Reading an antibody interface on RNA polymerase subunit omega

The surface this antibody Fv covers is mostly helical, with a hydrophobic patch on one side and several arginines on the other. It belongs to DNA-directed RNA polymerase subunit omega from a Chthoniobacterales bacterium. All structures and binding outcomes here are computed, and none has been measured.

Target: MNPMLLEKARETVGNDKILVNLVSRRVRQLNATSRPLVEVEPGMGFIDIALKEIGEGKLSARGRAADSAAAA

Starting Fv: VH: QVQLQESGPGLVKPSETLSLTCTVSGGSSSVYLDSWVRQPPGKGLEWIGYIDDDGILAYNPSLKSRLTISVDMSKSQFSLTLSSATAADTAVYYCARSDLDYMGAPLEYWGQGTLVTVSS VL: DIVMTQSPLSLPVTPGEPASISCRSSQSLELLLGVNYLAWYLQKPGQSPQLLIYLASNRFSGVPDRFSGSGSGTDFTLKISRVEAEDVGVYYCMQYFQGPYTFGQGTRLEIK

A model of the two together, with the target as the first chain:
Amino acid sequence: MNPMLLEKARETVGNDKILVNLVSRRVRQLNATSRPLVEVEPGMGFIDIALKEIGEGKLSARGRAADSAAAA
Amino acid sequence: QVQLQESGPGLVKPSETLSLTCTVSGGSSSVYLDSWVRQPPGKGLEWIGYIDDDGILAYNPSLKSRLTISVDMSKSQFSLTLSSATAADTAVYYCARSDLDYMGAPLEYWGQGTLVTVSS
Amino acid sequence: DIVMTQSPLSLPVTPGEPASISCRSSQSLELLLGVNYLAWYLQKPGQSPQLLIYLASNRFSGVPDRFSGSGSGTDFTLKISRVEAEDVGVYYCMQYFQGPYTFGQGTRLEIK
Repeated sequence: MNPMLLEKARETVGNDKILVNLVSRRVRQLNATSRPLVEVEPGMGFIDIALKEIGEGKLSARGRAADSAAAA
Repeated sequence: QVQLQESGPGLVKPSETLSLTCTVSGGSSSVYLDSWVRQPPGKGLEWIGYIDDDGILAYNPSLKSRLTISVDMSKSQFSLTLSSATAADTAVYYCARSDLDYMGAPLEYWGQGTLVTVSS
Repeated sequence: DIVMTQSPLSLPVTPGEPASISCRSSQSLELLLGVNYLAWYLQKPGQSPQLLIYLASNRFSGVPDRFSGSGSGTDFTLKISRVEAEDVGVYYCMQYFQGPYTFGQGTRLEIK
């Protein structure tokens, strides 16, 4: 778990319980087959990917991809 | 208030397919997870699987080879099929909904349950 | 699969007295920041399960404050500060940390 990604995600959400629930939901989606919405570096686990997505504003407050409408 | 109701045949013959539908009413959440859980008479609870609002599935590995969960959004329904039924599949089947907007609460709302008996 | 083990399996209680139910998981249920994916349910006689506690310690809406959850990692406890007759039923813990979601065996609470 990358502490810099965690801190940026915490700043973005502003509530740790909401943050952890977003991460949990997103890891579930990534495990199933959802594509990462950020560039993935070698060795990144799903928690770090979710934290980076949150910190970069790629997820809605409900944990859905904010940018997926453009791909339709 | 969210309400769930299971429906389907209460009697299934061995080797045939068990099929159930859950109708959901009163929900307002756009982020949710719909689950199936079963309980053999006099025994504990077993999670079967879920489908979420994006159509992402998860199945109990012990049932996965026989299990299909699907959704019909136009009817506010989600369904369960379990092929090649055996007596071990006799149980009360529950459907349940989780509101996932921001709290992570699991299986908040449950149907009344329906008994399915697998018998020759 | 994460195995959930409850104790005791049978819990006779005098009305007005406290009750405590233990739940142990075969691996940690903590995702991040002390948040544990453990829920408690009550199944009253002849009824569907109802949610009592989520994320180990949060009471669900409408649940009386005599119910409290605690614990972290692999060890969790449900407490009822003063048991009432309406509390009779089977209590289940459930992990929703990872699939397959799994329940404990149940603890039958009875008035003696």

Numbering runs sequentially along each chain. Antibody residues are marked heavy or light, and unmarked residues belong to the target. At the start, light CDR-L1 covers V20, V23, S24 and I47, while the heavy loops reach N21, R25, Q29, R62 and R64. Each variant is compared with the parent sequence, the best design up to that point, and is discarded unless it improves on it.

Q: What happens with heavy D101Q and light L33E?

A: Predicted affinity falls sharply, and the variant has no reliable placement on the target. Heavy D101, in CDR-H3, had no lasting contact, whereas light L33 lay against D16 and V20. A glutamate there may clash with the charge of D16, though either mutation could be responsible.

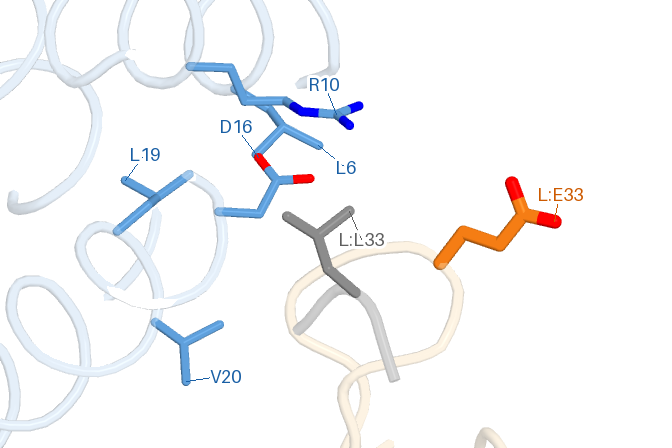
Light L33E near target D16 and V20, with the old side chain gray, the new one orange and target residues blue. Only one of the repeated predictions is pictured each time, with dashes for its possible hydrogen bonds; the text follows the consensus of the predictions, so the two can differ.

Q: How do heavy S30D and heavy G104Y fare?

A: They are predicted to be neutral. In CDR-H1, heavy D30 turns the serine's hydrogen bond with R62 into a salt bridge and keeps the backbone bond to R64. Heavy Y104 rests against N21, which glycine only grazed. These closer contacts bring no net gain.

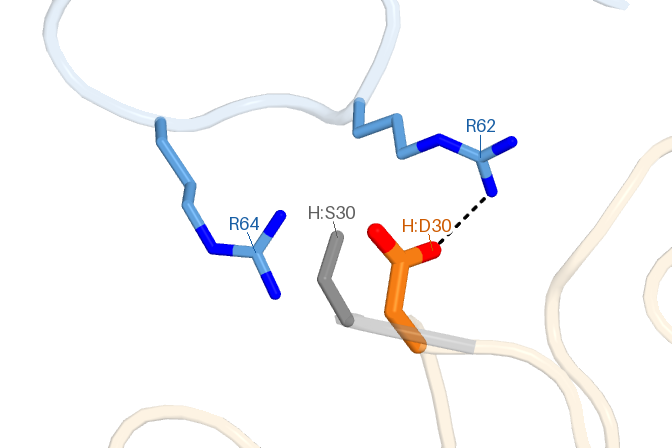
Heavy S30D beside target R62 and R64.

Q: And heavy M103N together with heavy G104Y?

A: Predicted affinity is about unchanged. The tyrosine again meets N21, but heavy N103 gives up the methionine's faint touch there, and heavy Y102 loses its backbone hydrogen bond to the same residue. Gains and losses may cancel.

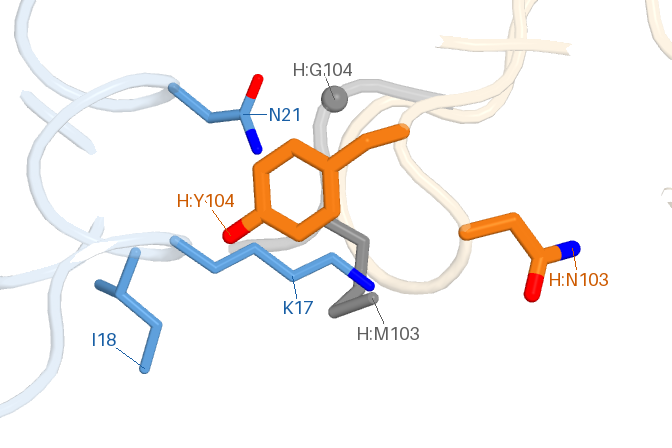
Heavy G104Y and heavy M103N near target K17, I18 and N21.

Q: What comes of heavy D53E with light L32K?

A: The pair is predicted to be severely damaging, leaving no dependable model of the complex. Heavy D53, in CDR-H2, formed a salt bridge with R64, and light L32 sat against V20, V23 and I47. Glutamate preserves the charge, so lysine in a hydrophobic patch is the likelier culprit.

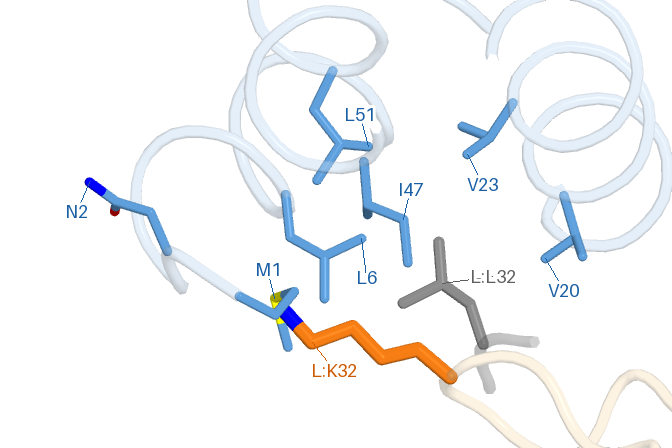
Light L32K near target V20, V23 and I47, with the variant laid onto the earlier pose.

Q: What if heavy G104Y is paired with light V35F?

A: The change is predicted to be tolerated, without benefit. Light F35 extends the valine's contact with V20 to D16 and K17, and light L33 now reaches R10. Heavy Y104 lies against N21, while heavy Y102 again loses its backbone bond. Covering more surface is apparently not enough.

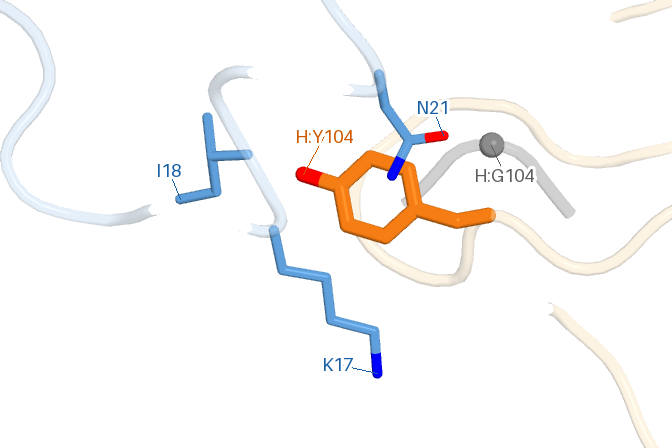
Heavy G104Y near target K17, I18 and N21.

Q: What do heavy L100T and heavy Y102D do?

A: This variant is predicted to bind better, and it becomes the parent sequence. The contacts at these CDR-H3 positions do not explain why: heavy T100 loses the leucine's slight contact with R25 and R28, and heavy D102 only brushes N21, where tyrosine made a backbone hydrogen bond. Added negative charge may suit this basic surface.

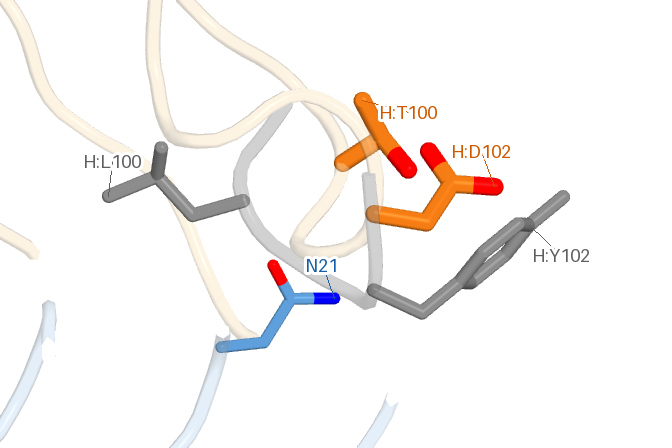
Heavy Y102D and heavy L100T with target N21, the old binder laid onto the new pose.

Q: How does the parent sequence take heavy L33E and light Y96F?

A: The predicted effect is negative. Heavy E33, in CDR-H1, replaces the leucine's packing against R28 with a salt bridge, and light F96, in CDR-L3, just reaches that arginine. Heavy D52 gains bonds to R25 and Q29, but heavy D101 loses the backbone hydrogen bond to N21 that it makes in the current parent. The new polar contacts may not repay those losses.

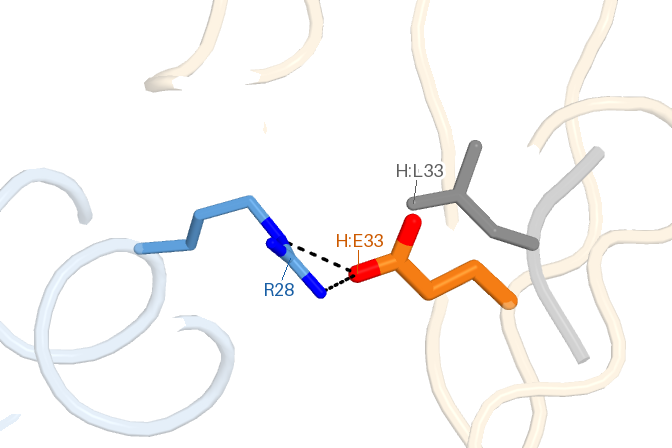
Heavy L33E beside target R28.

Q: What about light L31I and light Y37A?

A: They are predicted to be strongly deleterious. Light L31 spanned V23, S24 and I47, but isoleucine, which branches nearer the backbone, keeps only S24. Alanine cannot reach V20 and S24 as light Y37 did. New heavy-chain contacts with N21, R28 and Q29 do not appear to compensate.

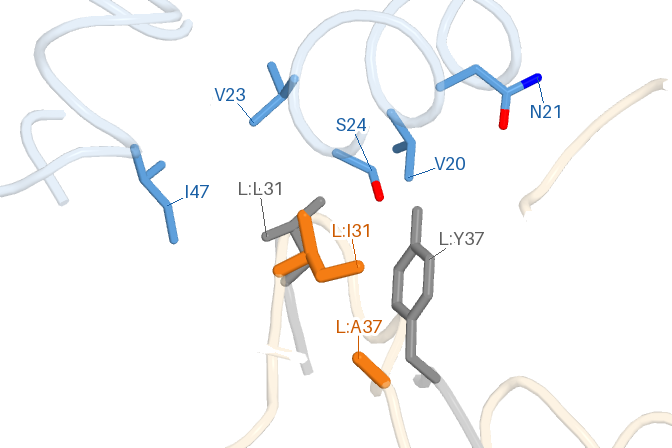
Light L31I and light Y37A facing target V20, V23, S24 and I47.

Q: What follows from heavy V31N with light Y96F?

A: Predicted affinity holds roughly level. Heavy N31 hydrogen-bonds to R62 where valine simply leaned on it, and light position 96 stays clear of the target with either ring. This tolerance suggests that heavy L33E drove the earlier decline alongside light Y96F.

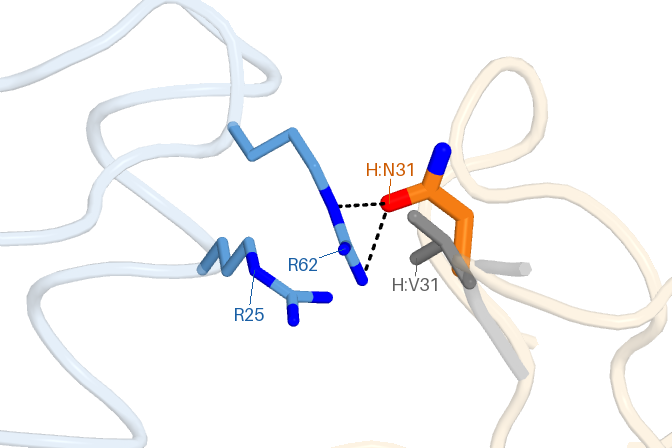
Heavy V31N near target R25 and R62.

Q: What is the effect of heavy A58S and heavy T100L?

A: The variant is predicted to bind worse. Heavy position 58, in CDR-H2, makes no lasting contact either way. The restored leucine lies against R25, and heavy D52 gains a salt bridge to it, so the contacts do not account for the decline. The result fits a preference for threonine at heavy 100 without isolating it.

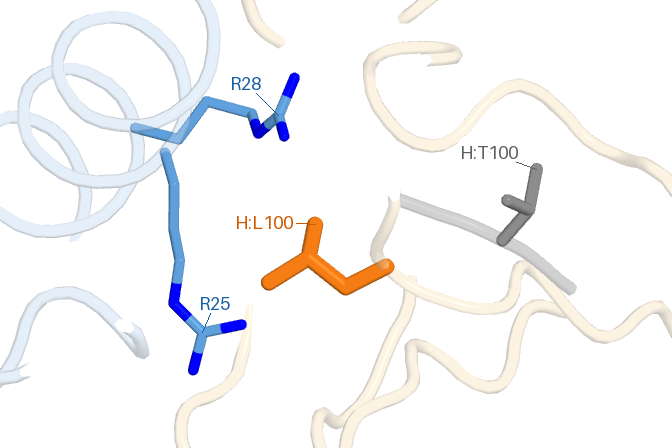
Heavy T100L near target R25 and R28.

Q: Where do light L33W and light Y37P lead?

A: Predicted affinity drops steeply. Tryptophan adds R10 and L19 to the leucine's contacts with L6, D16 and V20, but proline forfeits the tyrosine's hold on V20 and S24, and light L32 leaves I47. CDR-H2 gains contacts with Q29. Losing the tyrosine probably matters, although the bulky tryptophan could contribute.

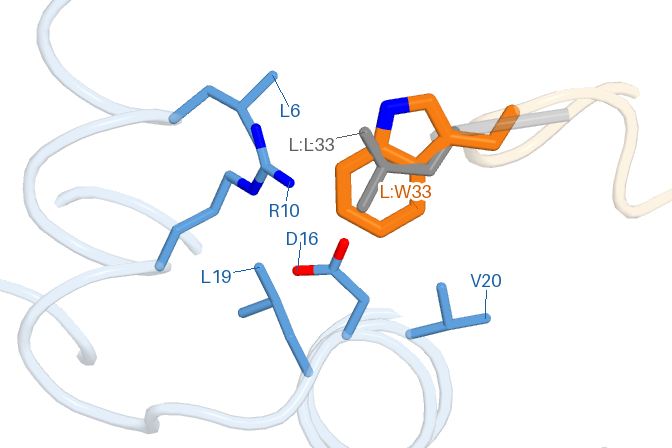
Light L33W among target L6, R10, D16, L19 and V20.

Q: How do heavy D101E and light L32Y turn out?

A: The predicted effect is strongly negative, and no trustworthy binding arrangement emerges. In the parent sequence, light L32 nestles among M1, L6, V23, I47 and L51, where tyrosine may be too large. Glutamate could also disturb the loop that presents the heavy D101 backbone to N21.

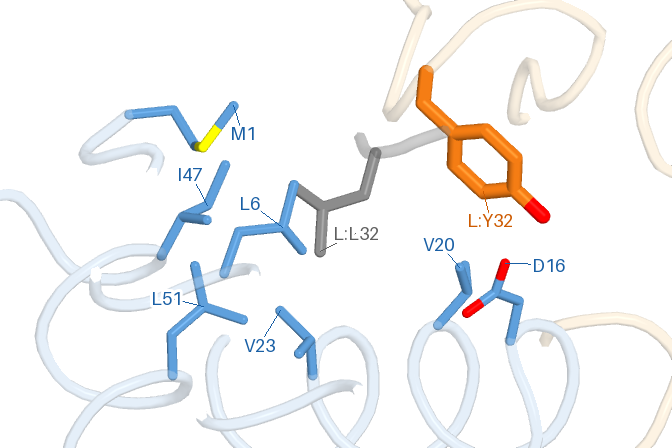
Light L32Y near target M1, L6, V23, I47 and L51, with the variant laid onto the earlier pose.

Q: And heavy S30L with light L32M?

A: Together they are predicted to be deleterious. Heavy L30 keeps the backbone hydrogen bond to R62. Light M32 touches M1, V20 and V23 but lets go of L6, I47 and L51, even as the heavy chain gains bonds to N21 and Q29. The flexible methionine may fit less well, or heavy L30 may carry the cost.

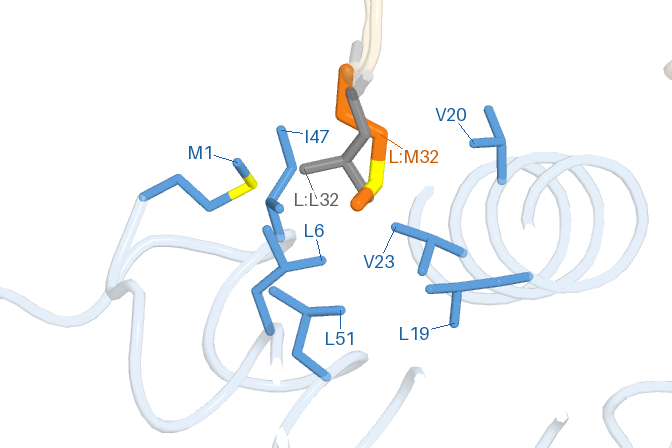
Light L32M near target M1, V20, V23 and I47.

Q: What results from heavy A105G and light L32V?

A: The pair is predicted to be beneficial and is carried forward as the new parent sequence. Yet contacts shrink: light V32 meets only V20, light Y37 leaves V20, and heavy G105 loses the alanine's slight touch on R28. A compact valine or a more flexible CDR-H3 might ease the fit, but neither is tested alone.

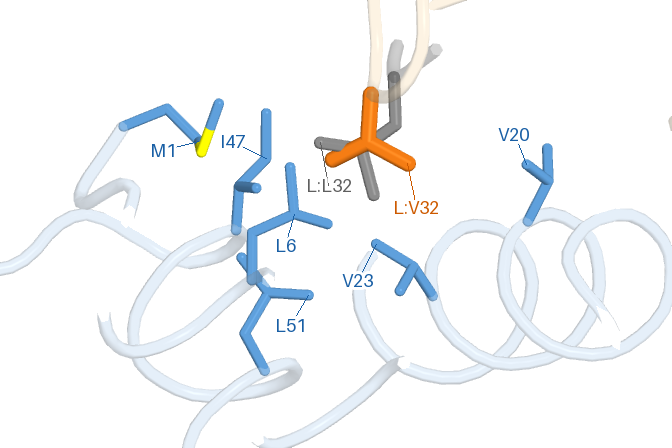
Light L32V near target V20, V23 and I47.

Q: What happens when heavy V31N joins heavy L33E?

A: Predicted affinity falls. Heavy N31 only skims R25, R62 and R64, while heavy E33 again swaps packing for a salt bridge with R28. CDR-L3 gains hydrogen bonds to target R28 and N31, but light L33 loses L6. Since heavy V31N was tolerated earlier, the glutamate is the likelier cause.

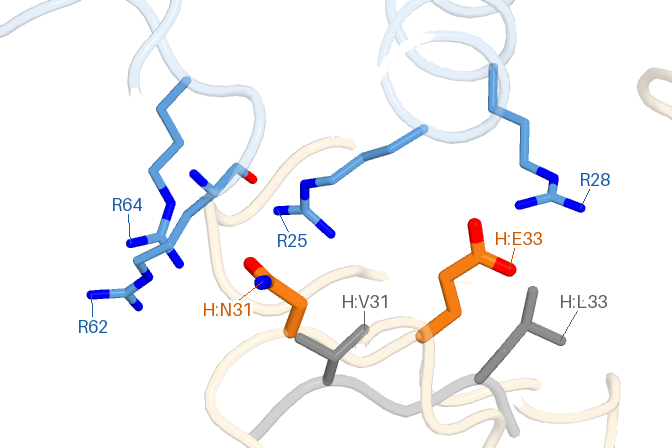
Heavy V31N and heavy L33E near target R25, R28, R62 and R64.

Q: How about heavy D102Y and light Y101D?

A: The variant is predicted to bind worse, in a shifted pose. Heavy Y102 regains its backbone bond to N21, and light D101, in CDR-L3, forms a salt bridge with R28, which tyrosine hardly reached. CDR-H2 adds hydrogen bonds to R28 and Q29, but light L33 slips off L6 and R10. The shift may favor polar contacts at the expense of light-chain packing.

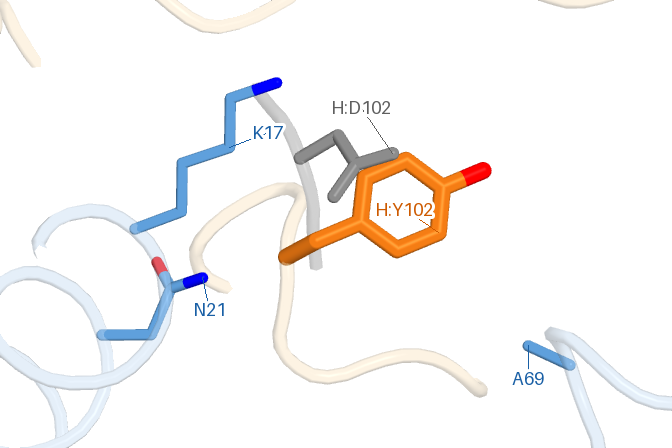
Heavy D102Y near target K17 and N21.

Q: What do heavy D101T and light Y37N bring?

A: They are predicted to be damaging. Heavy T101 retains the backbone bond to N21, but light N37 scarcely reaches S24, and light L33 loses V20. Heavy G104 gains a backbone bond to S24, and light V32 picks up L6 and L51. The missing aromatic ring is again a plausible cause.

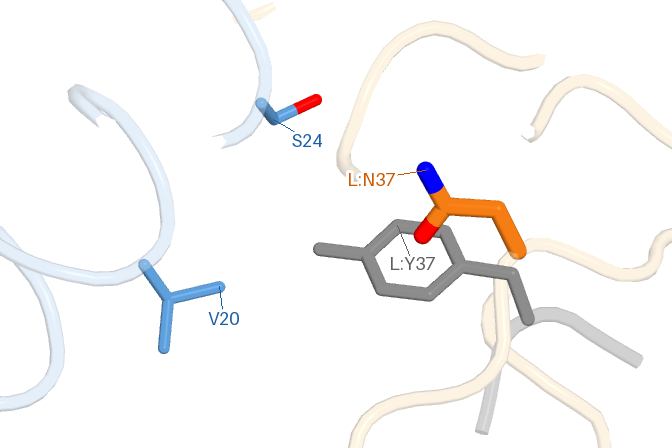
Light Y37N near target V20 and S24.

The best design overall carries heavy L100T, Y102D and A105G with light L32V. It is predicted to bind far better than the starting Fv, with moderate confidence in the modelled interface.

Final Fv: VH: QVQLQESGPGLVKPSETLSLTCTVSGGSSSVYLDSWVRQPPGKGLEWIGYIDDDGILAYNPSLKSRLTISVDMSKSQFSLTLSSATAADTAVYYCARSDTDDMGGPLEYWGQGTLVTVSS VL: DIVMTQSPLSLPVTPGEPASISCRSSQSLELVLGVNYLAWYLQKPGQSPQLLIYLASNRFSGVPDRFSGSGSGTDFTLKISRVEAEDVGVYYCMQYFQGPYTFGQGTRLEIK

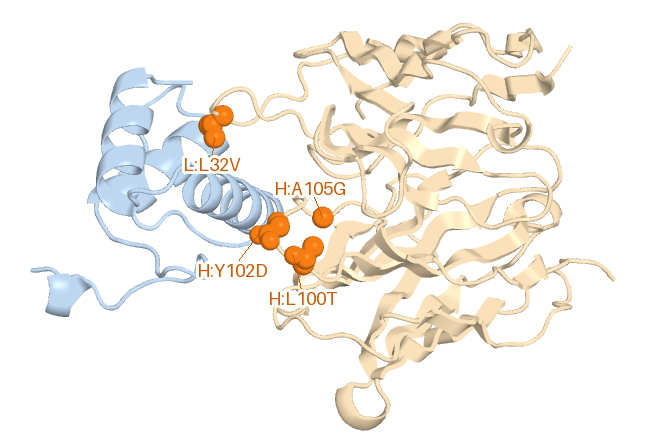
The final complex, target pale blue and binder pale orange, with side chains that differ from the start as orange spheres.

The predictions favor a hydrophobic CDR-L1: light L31 against V23, S24 and I47, light V32, L33 and V35 around V20, and the ring of light Y37 over S24. On the basic side, they favor a design with heavy D53 and D54 pairing with R25, heavy D54 also reaching R64, and heavy L33 and Y50 lying against R28. CDR-H3 binds through its backbone, heavy D101 to N21 and heavy G104 to R28, with small or polar residues preferred at heavy 100, 102 and 105.

Because mutations come in pairs, individual preferences remain inferences. Still, the predictions argue against charged or bulky residues at light 32 and 33, against replacing light Y37 or heavy D101, and against adding acids to pair with R28, since every variant that builds such a salt bridge is predicted to bind worse.